User: One isoleucine, on a strand of an MBL fold metallo-hydrolase from Thermococcus, has both CDR2 and CDR3 of a designed nanobody leaning on it. Here are the two chains.

Target: MVKIYTLVDDYSGYESPFLGHHGISFLIEHRGKRILFDTGQSEKPVLYNMSMLGLEPEDIDYIFLSHCHYDHTGGLLGMLKAIKKRVPIVAHPLIFRKHFITKPYLRHVGIPFSKGEIEKFGDLYLVDEPFQIVEGIYLTGEIRKREDFEKATLDLYTVKDGKVVRDELLDDMSLVVNIREELVIISGCSHA

Starting nanobody: QVQLVESGGGVVQTGDSLMLSCTVSGHISSNNVMGWFRQTPRKQREFVAAIFSGSGLTIYGNSVKGRFTVSRDNAKNMVYLRMNSLKPEDTAVYFCAVLELGVLLIVSSKDFQYWGQGTQVTVSS

The two are predicted to dock like this:
């Protein structure tokens, strides 16, 4: 049986005044393993809601980051410190890239920590291919034939070979749970 | 308008192989999941297999893992289910289905949006 706890709910994502004031975090429990799926914008609401559910940070076995946006990654460092043990952190290799908007001014909107800062407290597994993280839970991997983002009007940018380019959001990944002949797909980002 | 049409069903013997095909017409988003489901008259619909369009991830129901293979041909807009080592318990109506991944953050097999009419597979002893 899989249990999915909503620790922080993203009410609308891109419809808010600016990216992710609410953020997203889920806790996935399956076969005795607990995966923290995203960390919200800060760890404080995540830790508070875990406490209200009788869940201890030390009981987290894995962290998965669905993509780089700060309202999904902003609580990462604080959560790692609260866990007080080294846990695997699964994310896309591009998770630490420059990821920014230019209007009304230049502002970073990706992960607000360096790779080095995170490595002090957790073990990074930067993977872009599908694989089974724990029994019955699969990483989707990178969307290699993503054509529809090129037609989107997202004003999100990165730097590639010294040039500012539109960000293709290649780091966006999901988790898939296969239970009792049923499929459950858990995503951190939705692009309508 | 999206339409799904299954073919390839029939009557076979225990131990045989069979390949189902699903033709997908109309436009679907490039970020989708194509799946196979099956149903017998007295049971709820059962997930059989799925393939993710972008990543190529394949997932199988436990009862068919190791025996069935899902695949797709983008040039022909087709999805296939190769069924090996068939058992009488595999007798069912098999449905092709498509899920466009989108606004909902958590979806399940019940959220598949487009369905074919089904094709019967009967496995004799």
């Amino acid at each position: 049986m899989v249990k999915i706890y909503t620790l922080v709910d993203d009410y609308s994502g891109y419809e808010s005044p600016f990216l992710g004031h609410h953020g997203i975090s889920f806790l996935i429990e399956h076969r005795g393993k607990r995966i923290l799926f995203d960390t919200g914008q800060s760890e404080k609401p995540v830790l508070y809601n875990m406490s209200m559910l009788g869940l201890e940070p030390e009981d987290i076995d894995y962290i998965f980051l669905s993509h780089c946006h700060y309202d999904h990654t902003g609580g990462l460092l604080g959560m790692l410190k609260a866990i007080k043990k080294r846990v695997p952190i699964v994310a896309h290799p591009l998770i630490f890239r420059k990821h920014f908007i230019t209007k009304p001014y230049l502002r970073h909107v990706g992960i607000p920590f360096s790779k080095g800062e995170i490595e002090k407290f957790g073990d990074l597994y930067l993977v872009d291919e599908p694989f089974q993280i724990v029994e019955g839970i699969y990483l989707t991997g990178e969307i290699r034939k993503r054509e529809d983002f090129e037609k989107a009007t997202l004003d999100l940018y990165t730097v590639k070979d010294g040039k500012v380019v539109r960000d293709e959001l290649l780091d966006d990944m999901s988790l898939v749970v296969n239970i009792r002949e049923e499929l459950v797909i858990i995503s951190g980002c939705s692009h309508a | 308008q999206v339409q799904l049409v299954e073919s390839g069903g029939g009557v076979v013997q225990t131990g045989d192989s069979l390949m189902l095909s699903c033709t997908v017409s109309g436009h679907i988003s490039s970020n989708n999941v194509m799946g196979w489901f099956r149903q017998t008259p007295r049971k709820q619909r059962e997930f059989v297999a799925a393939i993710f369009s972008g990543s190529g991830l394949t997932i199988y129901g436990n009862s068919v893992k190791g025996r069935f293979t899902v695949s797709r041909d983008n040039a022909k807009n087709m999805v296939y289910l190769r069924m090996n080592s068939l058992k009488p318990e595999d007798t069912a109506v098999y449905f092709c289905a498509v899920l466009e991944l989108g606004v909902l953050l958590i979806v399940s097999s019940k959220d598949f949006q487009y369905w074919g009419q089904g094709t019967q597979v009967t496995v004799s002893s």

How do they fit together?

Model: All structures and binding outcomes here are computed rather than measured. Numbering runs sequentially along each chain, with no antibody scheme. That isoleucine is the target's I185, contacted by the binder's F52, L101 and V107. CDR3 runs alongside it, with L105, V107 and S109 forming backbone hydrogen bonds to the target's S187, I185 and L183. CDR2 covers the target's Y138, T140 and V176, while the framework meets N178 and E181. Each step mutates the incumbent, the best design so far, and is compared with it.

User: What does F52W do in CDR2?

Model: Predicted binding is about unchanged, so the starting design stays. Tryptophan rests on the target's T140, V176 and I185, as phenylalanine does. The patch seems to accept a larger aromatic ring, though neither that nor a few new contacts elsewhere brings a clear gain.

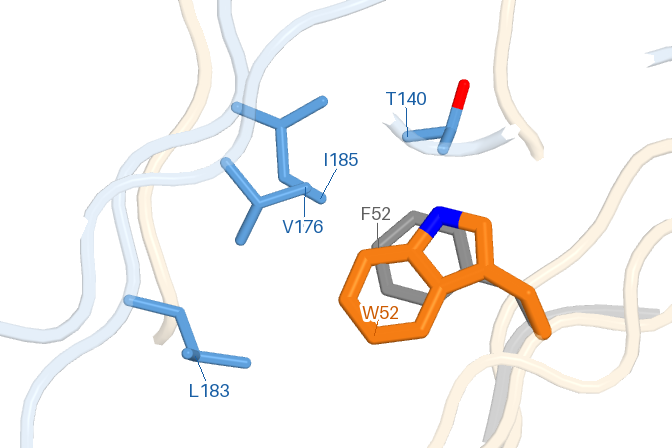
F52W near the target's T140, V176 and I185, with the old side chain gray, the new one orange and target residues blue. The close-ups each come from a single predicted structure, whose polar contacts are dashed; the text counts only contacts that most of the models share.

User: And S108E, in CDR3?

Model: The predicted effect is strongly negative, and the mutation is dropped. Serine only grazes the target's E182, L183 and V184. Glutamate finds no lasting contact, and the nanobody adopts a different pose. A longer, negative side chain may be hard to fit beside E182.

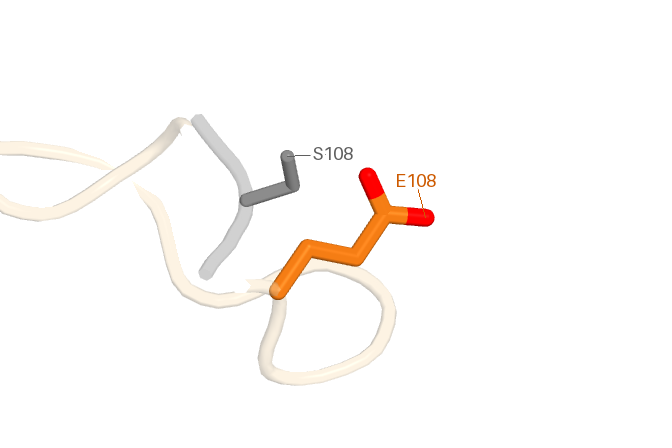
S108E, with the earlier binder overlaid on the new pose and no target residue near enough to draw.

User: What about S55G, in CDR2?

Model: The modelled interaction gets stronger, and G55 enters the incumbent. Serine hydrogen-bonds to the target's T140 backbone and touches G141, whereas glycine makes a backbone-to-backbone bond with E142. Its flexibility may let the loop settle differently. The binder's N31 also gains contact with the target's I143, and L105 with G188.

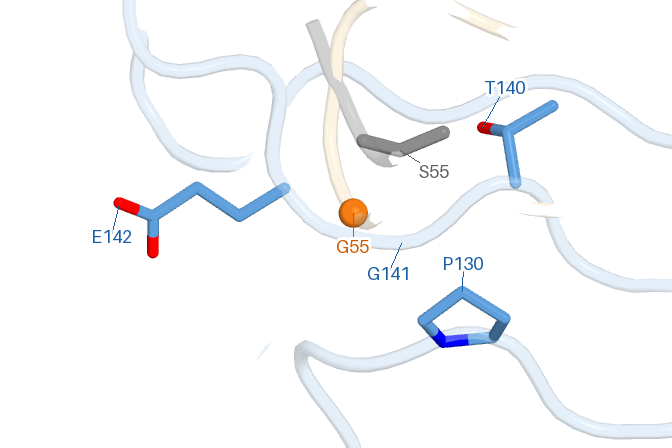
S55G beside the target's T140, G141 and E142.

User: How does N31D fare, in CDR1?

Model: It is a poorer predicted binder, so N31 stays. Both side chains lie against the target's I143, which leaves the decline unexplained by contacts. Possibly a charge is less comfortable than a neutral amide against that nonpolar residue.

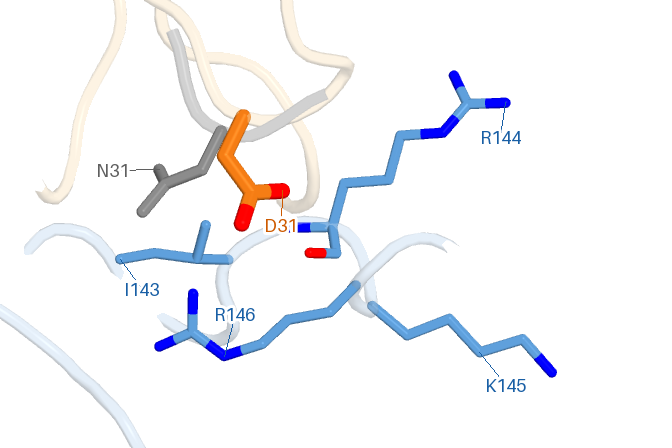
N31D by the target's I143, R144, K145 and R146.

User: Back in CDR3, what comes of S109A?

Model: The predicted effect is negative, and serine is kept. S109 sits against the target's L183 and shares a backbone hydrogen bond with it, while alanine hardly reaches that residue. Alanine has the same backbone groups, so the side chain seems to influence how this segment lies.

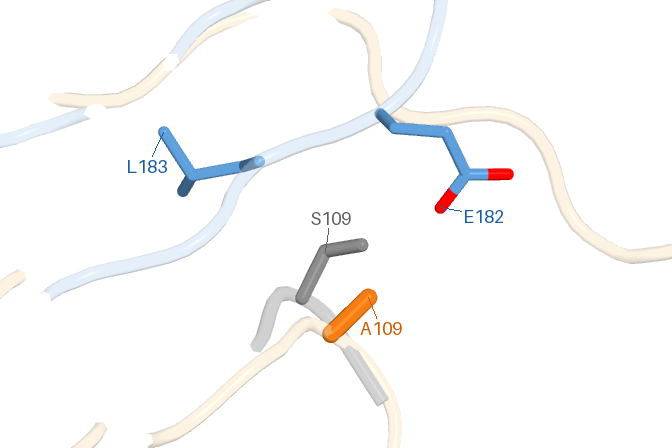
S109A next to the target's E182 and L183.

User: What happens with I106Q, in the same loop?

Model: This is a much poorer predicted binder and is discarded. Isoleucine nestles among the target's I4, F26 and I186, all hydrophobic strand residues. With glutamine, no reliable pose emerges, so its contacts cannot be described. A polar amide is probably a bad match for this cluster.

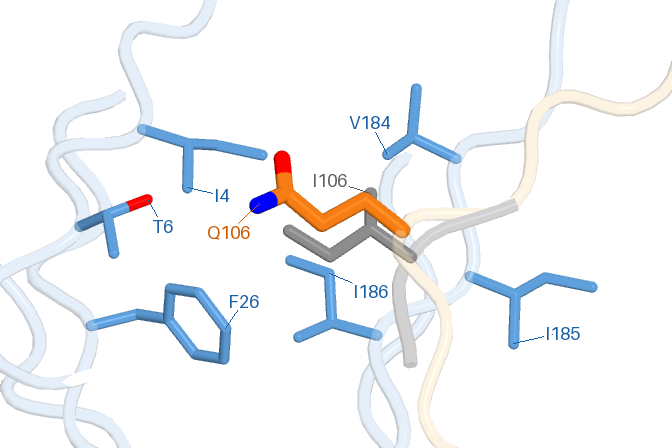
I106Q among the target's I4, F26 and I186.

User: And S109Y?

Model: The modelled interaction gets weaker, leaving the incumbent as it is. Tyrosine keeps the backbone bond to the target's L183, but its packing shifts from L183 to E182. The binder's S29 and S30 gain hydrogen bonds to the target's E150 and K145, while I106 loses contact with I4. The bulky ring may unsettle CDR3.

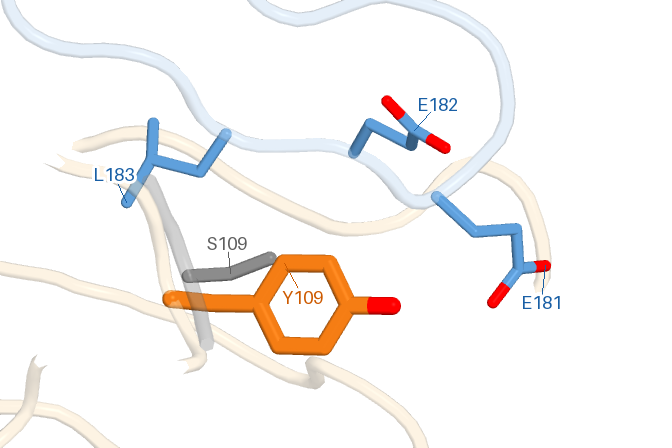
S109Y alongside the target's E181, E182 and L183.

User: What does S29M do in CDR1?

Model: The predicted effect is neutral, and it is not adopted. Serine has no consistent target contact in the incumbent, and methionine just brushes the target's A192. The extra hydrophobic length apparently finds little to bury itself against.

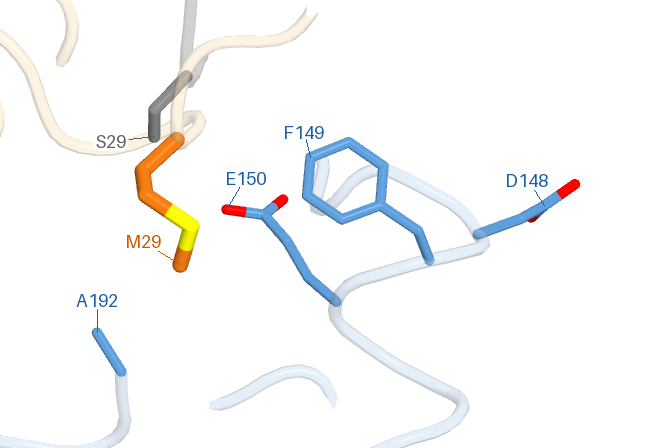
S29M near the target's E150 and A192.

User: How about F52L?

Model: The modelled interaction gets much weaker, so F52 remains. Phenylalanine spans the target's T140, V176 and I185, but leucine reaches only T140. Since tryptophan preserves that whole set, the position seems to need the reach of an aromatic ring as well as hydrophobicity.

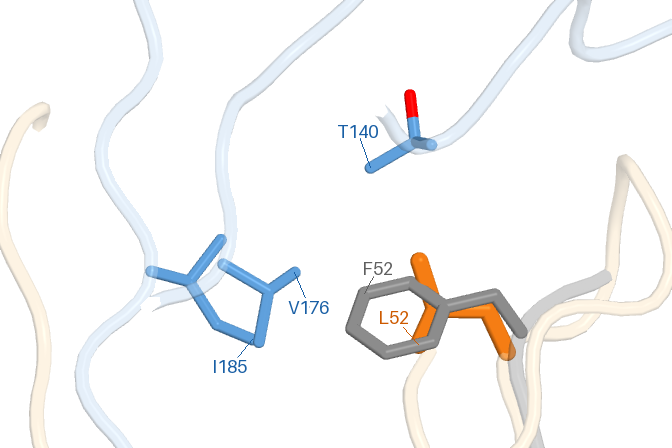
F52L facing the target's T140, V176 and I185.

User: What about V107I, in CDR3?

Model: The result is a poorer predicted binder, and valine stays. Isoleucine retains the backbone bond with the target's I185 but loses valine's packing against it, although the binder's F112 gains contact with L183. One extra carbon may be enough to spoil a close fit.

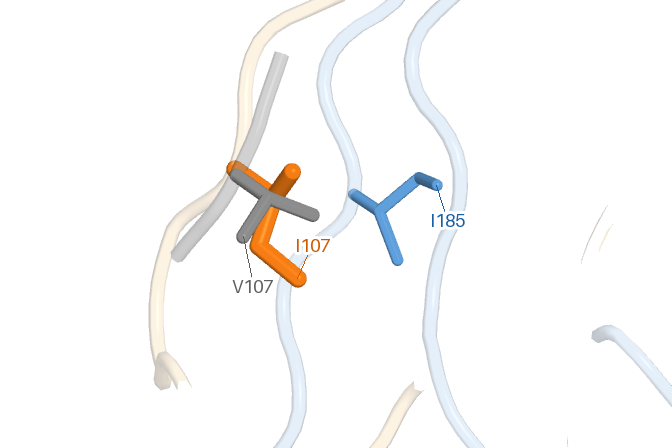
V107I beside the target's I185.

User: And G55L?

Model: Predicted binding holds about level, so glycine is retained. Leucine gives up the backbone bond with the target's E142 and instead lies against E129, P130 and G141. The new packing may offset the lost bond, suggesting that this position has more than one workable arrangement.

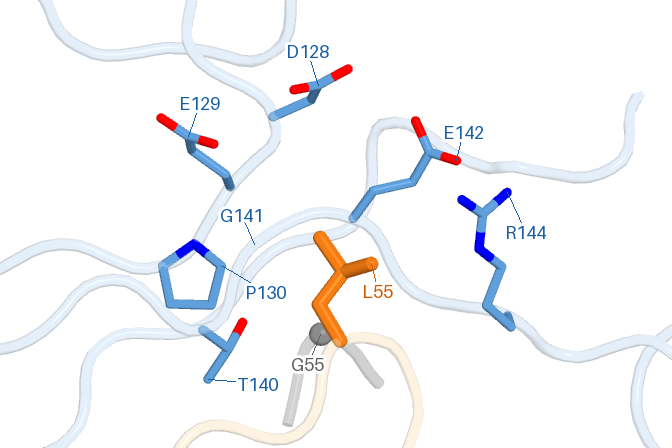
G55L near the target's E129, P130, G141 and E142.

User: What comes of S30K, in CDR1?

Model: Its predicted effect is negative, and it is set aside. Serine lightly touches the target's K145. Lysine lies against E147, but no salt bridge appears despite the opposite charges, and the binder's N31 loses contact with I143. The long side chain may displace the loop.

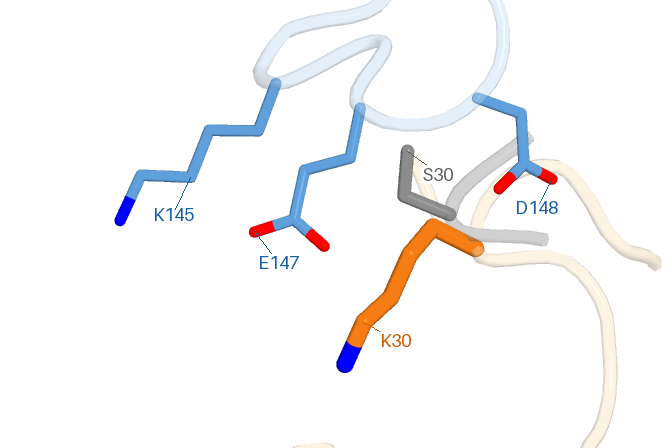
S30K by the target's K145, E147 and D148.

User: What does S109N do?

Model: The predicted effect is positive, and N109 joins G55 in the incumbent. Serine contacts the target's L183, whereas asparagine hydrogen-bonds to the backbones of both E181 and L183 and rests against E182. A compact amide seems to reach backbone groups that serine, alanine and tyrosine leave unused.

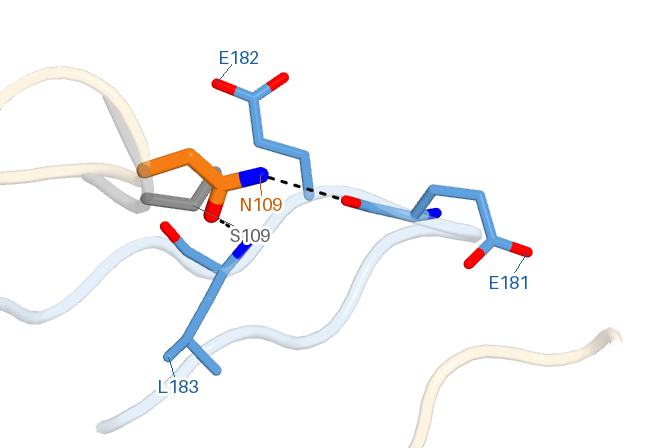
S109N alongside the target's E181, E182 and L183.

User: And L105N, further up CDR3?

Model: It makes a better predicted binder and is carried forward. Leucine contacts the target's I24, F26 and G188 and pairs with the S187 backbone. Asparagine lets go of G188, keeps the rest, and adds a side-chain hydrogen bond to the backbone of S187. That bond probably compensates for putting a polar group near hydrophobic residues.

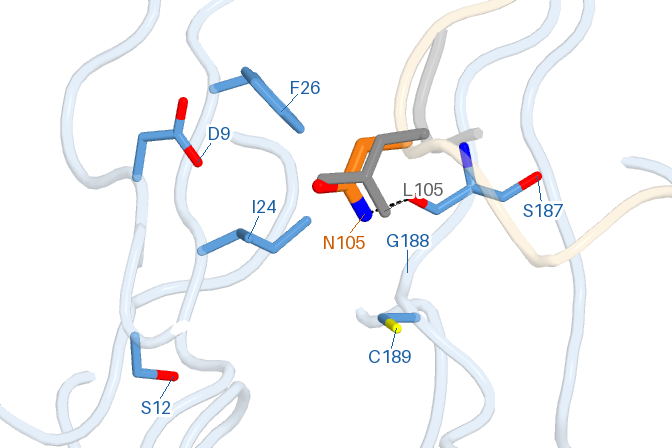
L105N among the target's I24, F26, S187 and G188.

User: How does A50F fare, in CDR2?

Model: The modelled interaction stays about the same, and alanine is kept. Phenylalanine turns a glancing contact with the target's L183 into real packing, but the binder's N109 loses its side-chain bond to the L183 backbone. The gain and loss may cancel.

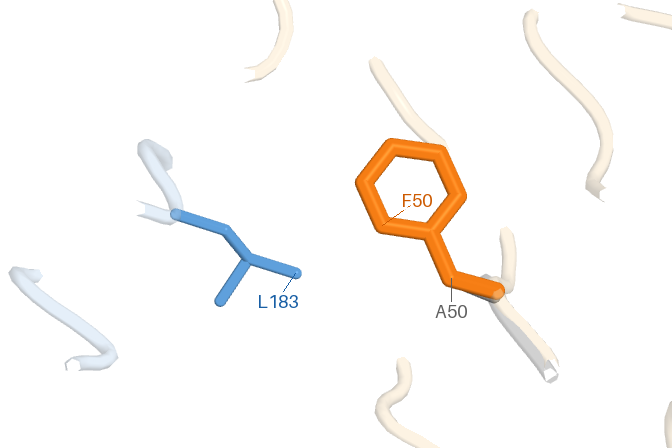
A50F next to the target's L183.

User: What does F52L do now that N105 and N109 are present?

Model: The predicted effect is again negative, though less severe, and F52 stays. Leucine still touches only the target's T140, giving up V176 and I185. The added CDR3 hydrogen bonds may cushion the loss without replacing the ring.

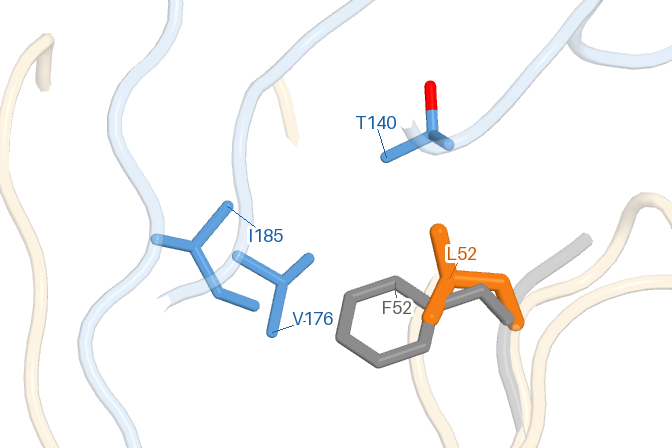
F52L in the updated incumbent, with the target's T140, V176 and I185.

User: What about N105I?

Model: The modelled interaction becomes far weaker, so asparagine remains. Isoleucine keeps the target's F26 and the backbone pairing with S187, but loses I24 and the side-chain hydrogen bond. Leucine also lacks that bond yet reaches I24, so isoleucine's branching close to the backbone may be a further handicap.

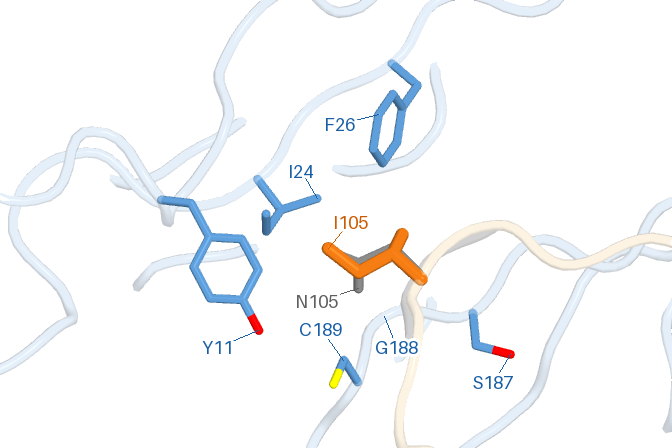
N105I near the target's I24, F26 and S187.

User: And L57E, in CDR2?

Model: That gives a much poorer predicted binder, and it is rejected. Leucine covers the target's P130, Y138, T140 and V176, while glutamate holds only P130. The binder's N31, G55 and I59 also lose their contacts with I143, E142 and Y138, respectively. A charge on this largely nonpolar patch appears to loosen the surrounding interface.

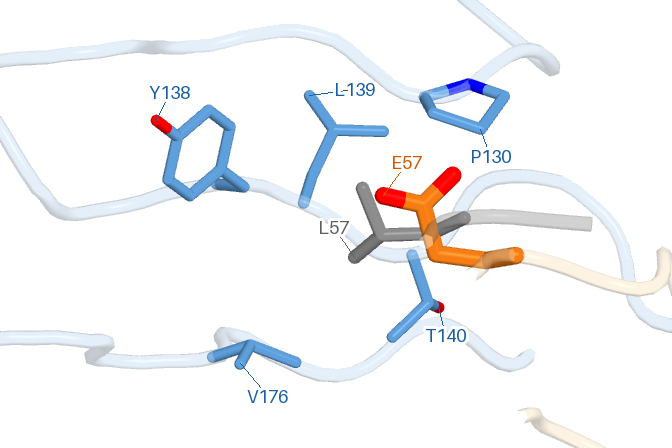
L57E by the target's P130, Y138, T140 and V176.

User: Which design comes out best overall?

Model: The one carrying S55G, L105N and S109N. It is a far better predicted binder than the start, and its interface is modelled with confidence.

Final nanobody: QVQLVESGGGVVQTGDSLMLSCTVSGHISSNNVMGWFRQTPRKQREFVAAIFSGGGLTIYGNSVKGRFTVSRDNAKNMVYLRMNSLKPEDTAVYFCAVLELGVLNIVSNKDFQYWGQGTQVTVSS

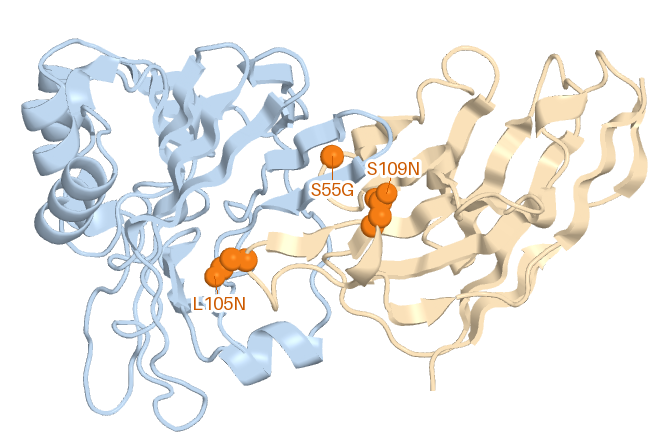
The whole final complex, with the target pale blue, the binder pale orange and side chains that differ from the start as orange spheres.

User: So what does this target want from a binder?

Model: The predictions favor a CDR3 that pairs with the target's backbone at L183, I185 and S187. Asparagines at binder positions 105 and 109 reinforce that pairing with side-chain bonds to backbone groups. Between them, hydrophobic I106 suits the target's I4, F26 and I186, compact V107 fits against I185, and small, neutral S108 sits beside E182.

In CDR2, they favor an aromatic ring at 52 to span the target's T140, V176 and I185, and leucine at 57 over P130 and Y138. At 55, glycine does better than serine, with leucine about its equal. The binder's I59, L101 and framework contacts persist, but their importance is untested.

The models argue against acidic residues at binder positions 31, 57 and 108, lysine at 30, glutamine at 106, leucine at 52, isoleucine at 105 or 107, and alanine or tyrosine at 109. Extra bulk at 29, 50 or 52 brings no clear predicted gain. What they favor is keeping the hydrophobic patches covered and placing small polar groups where the target's backbone can bond to them.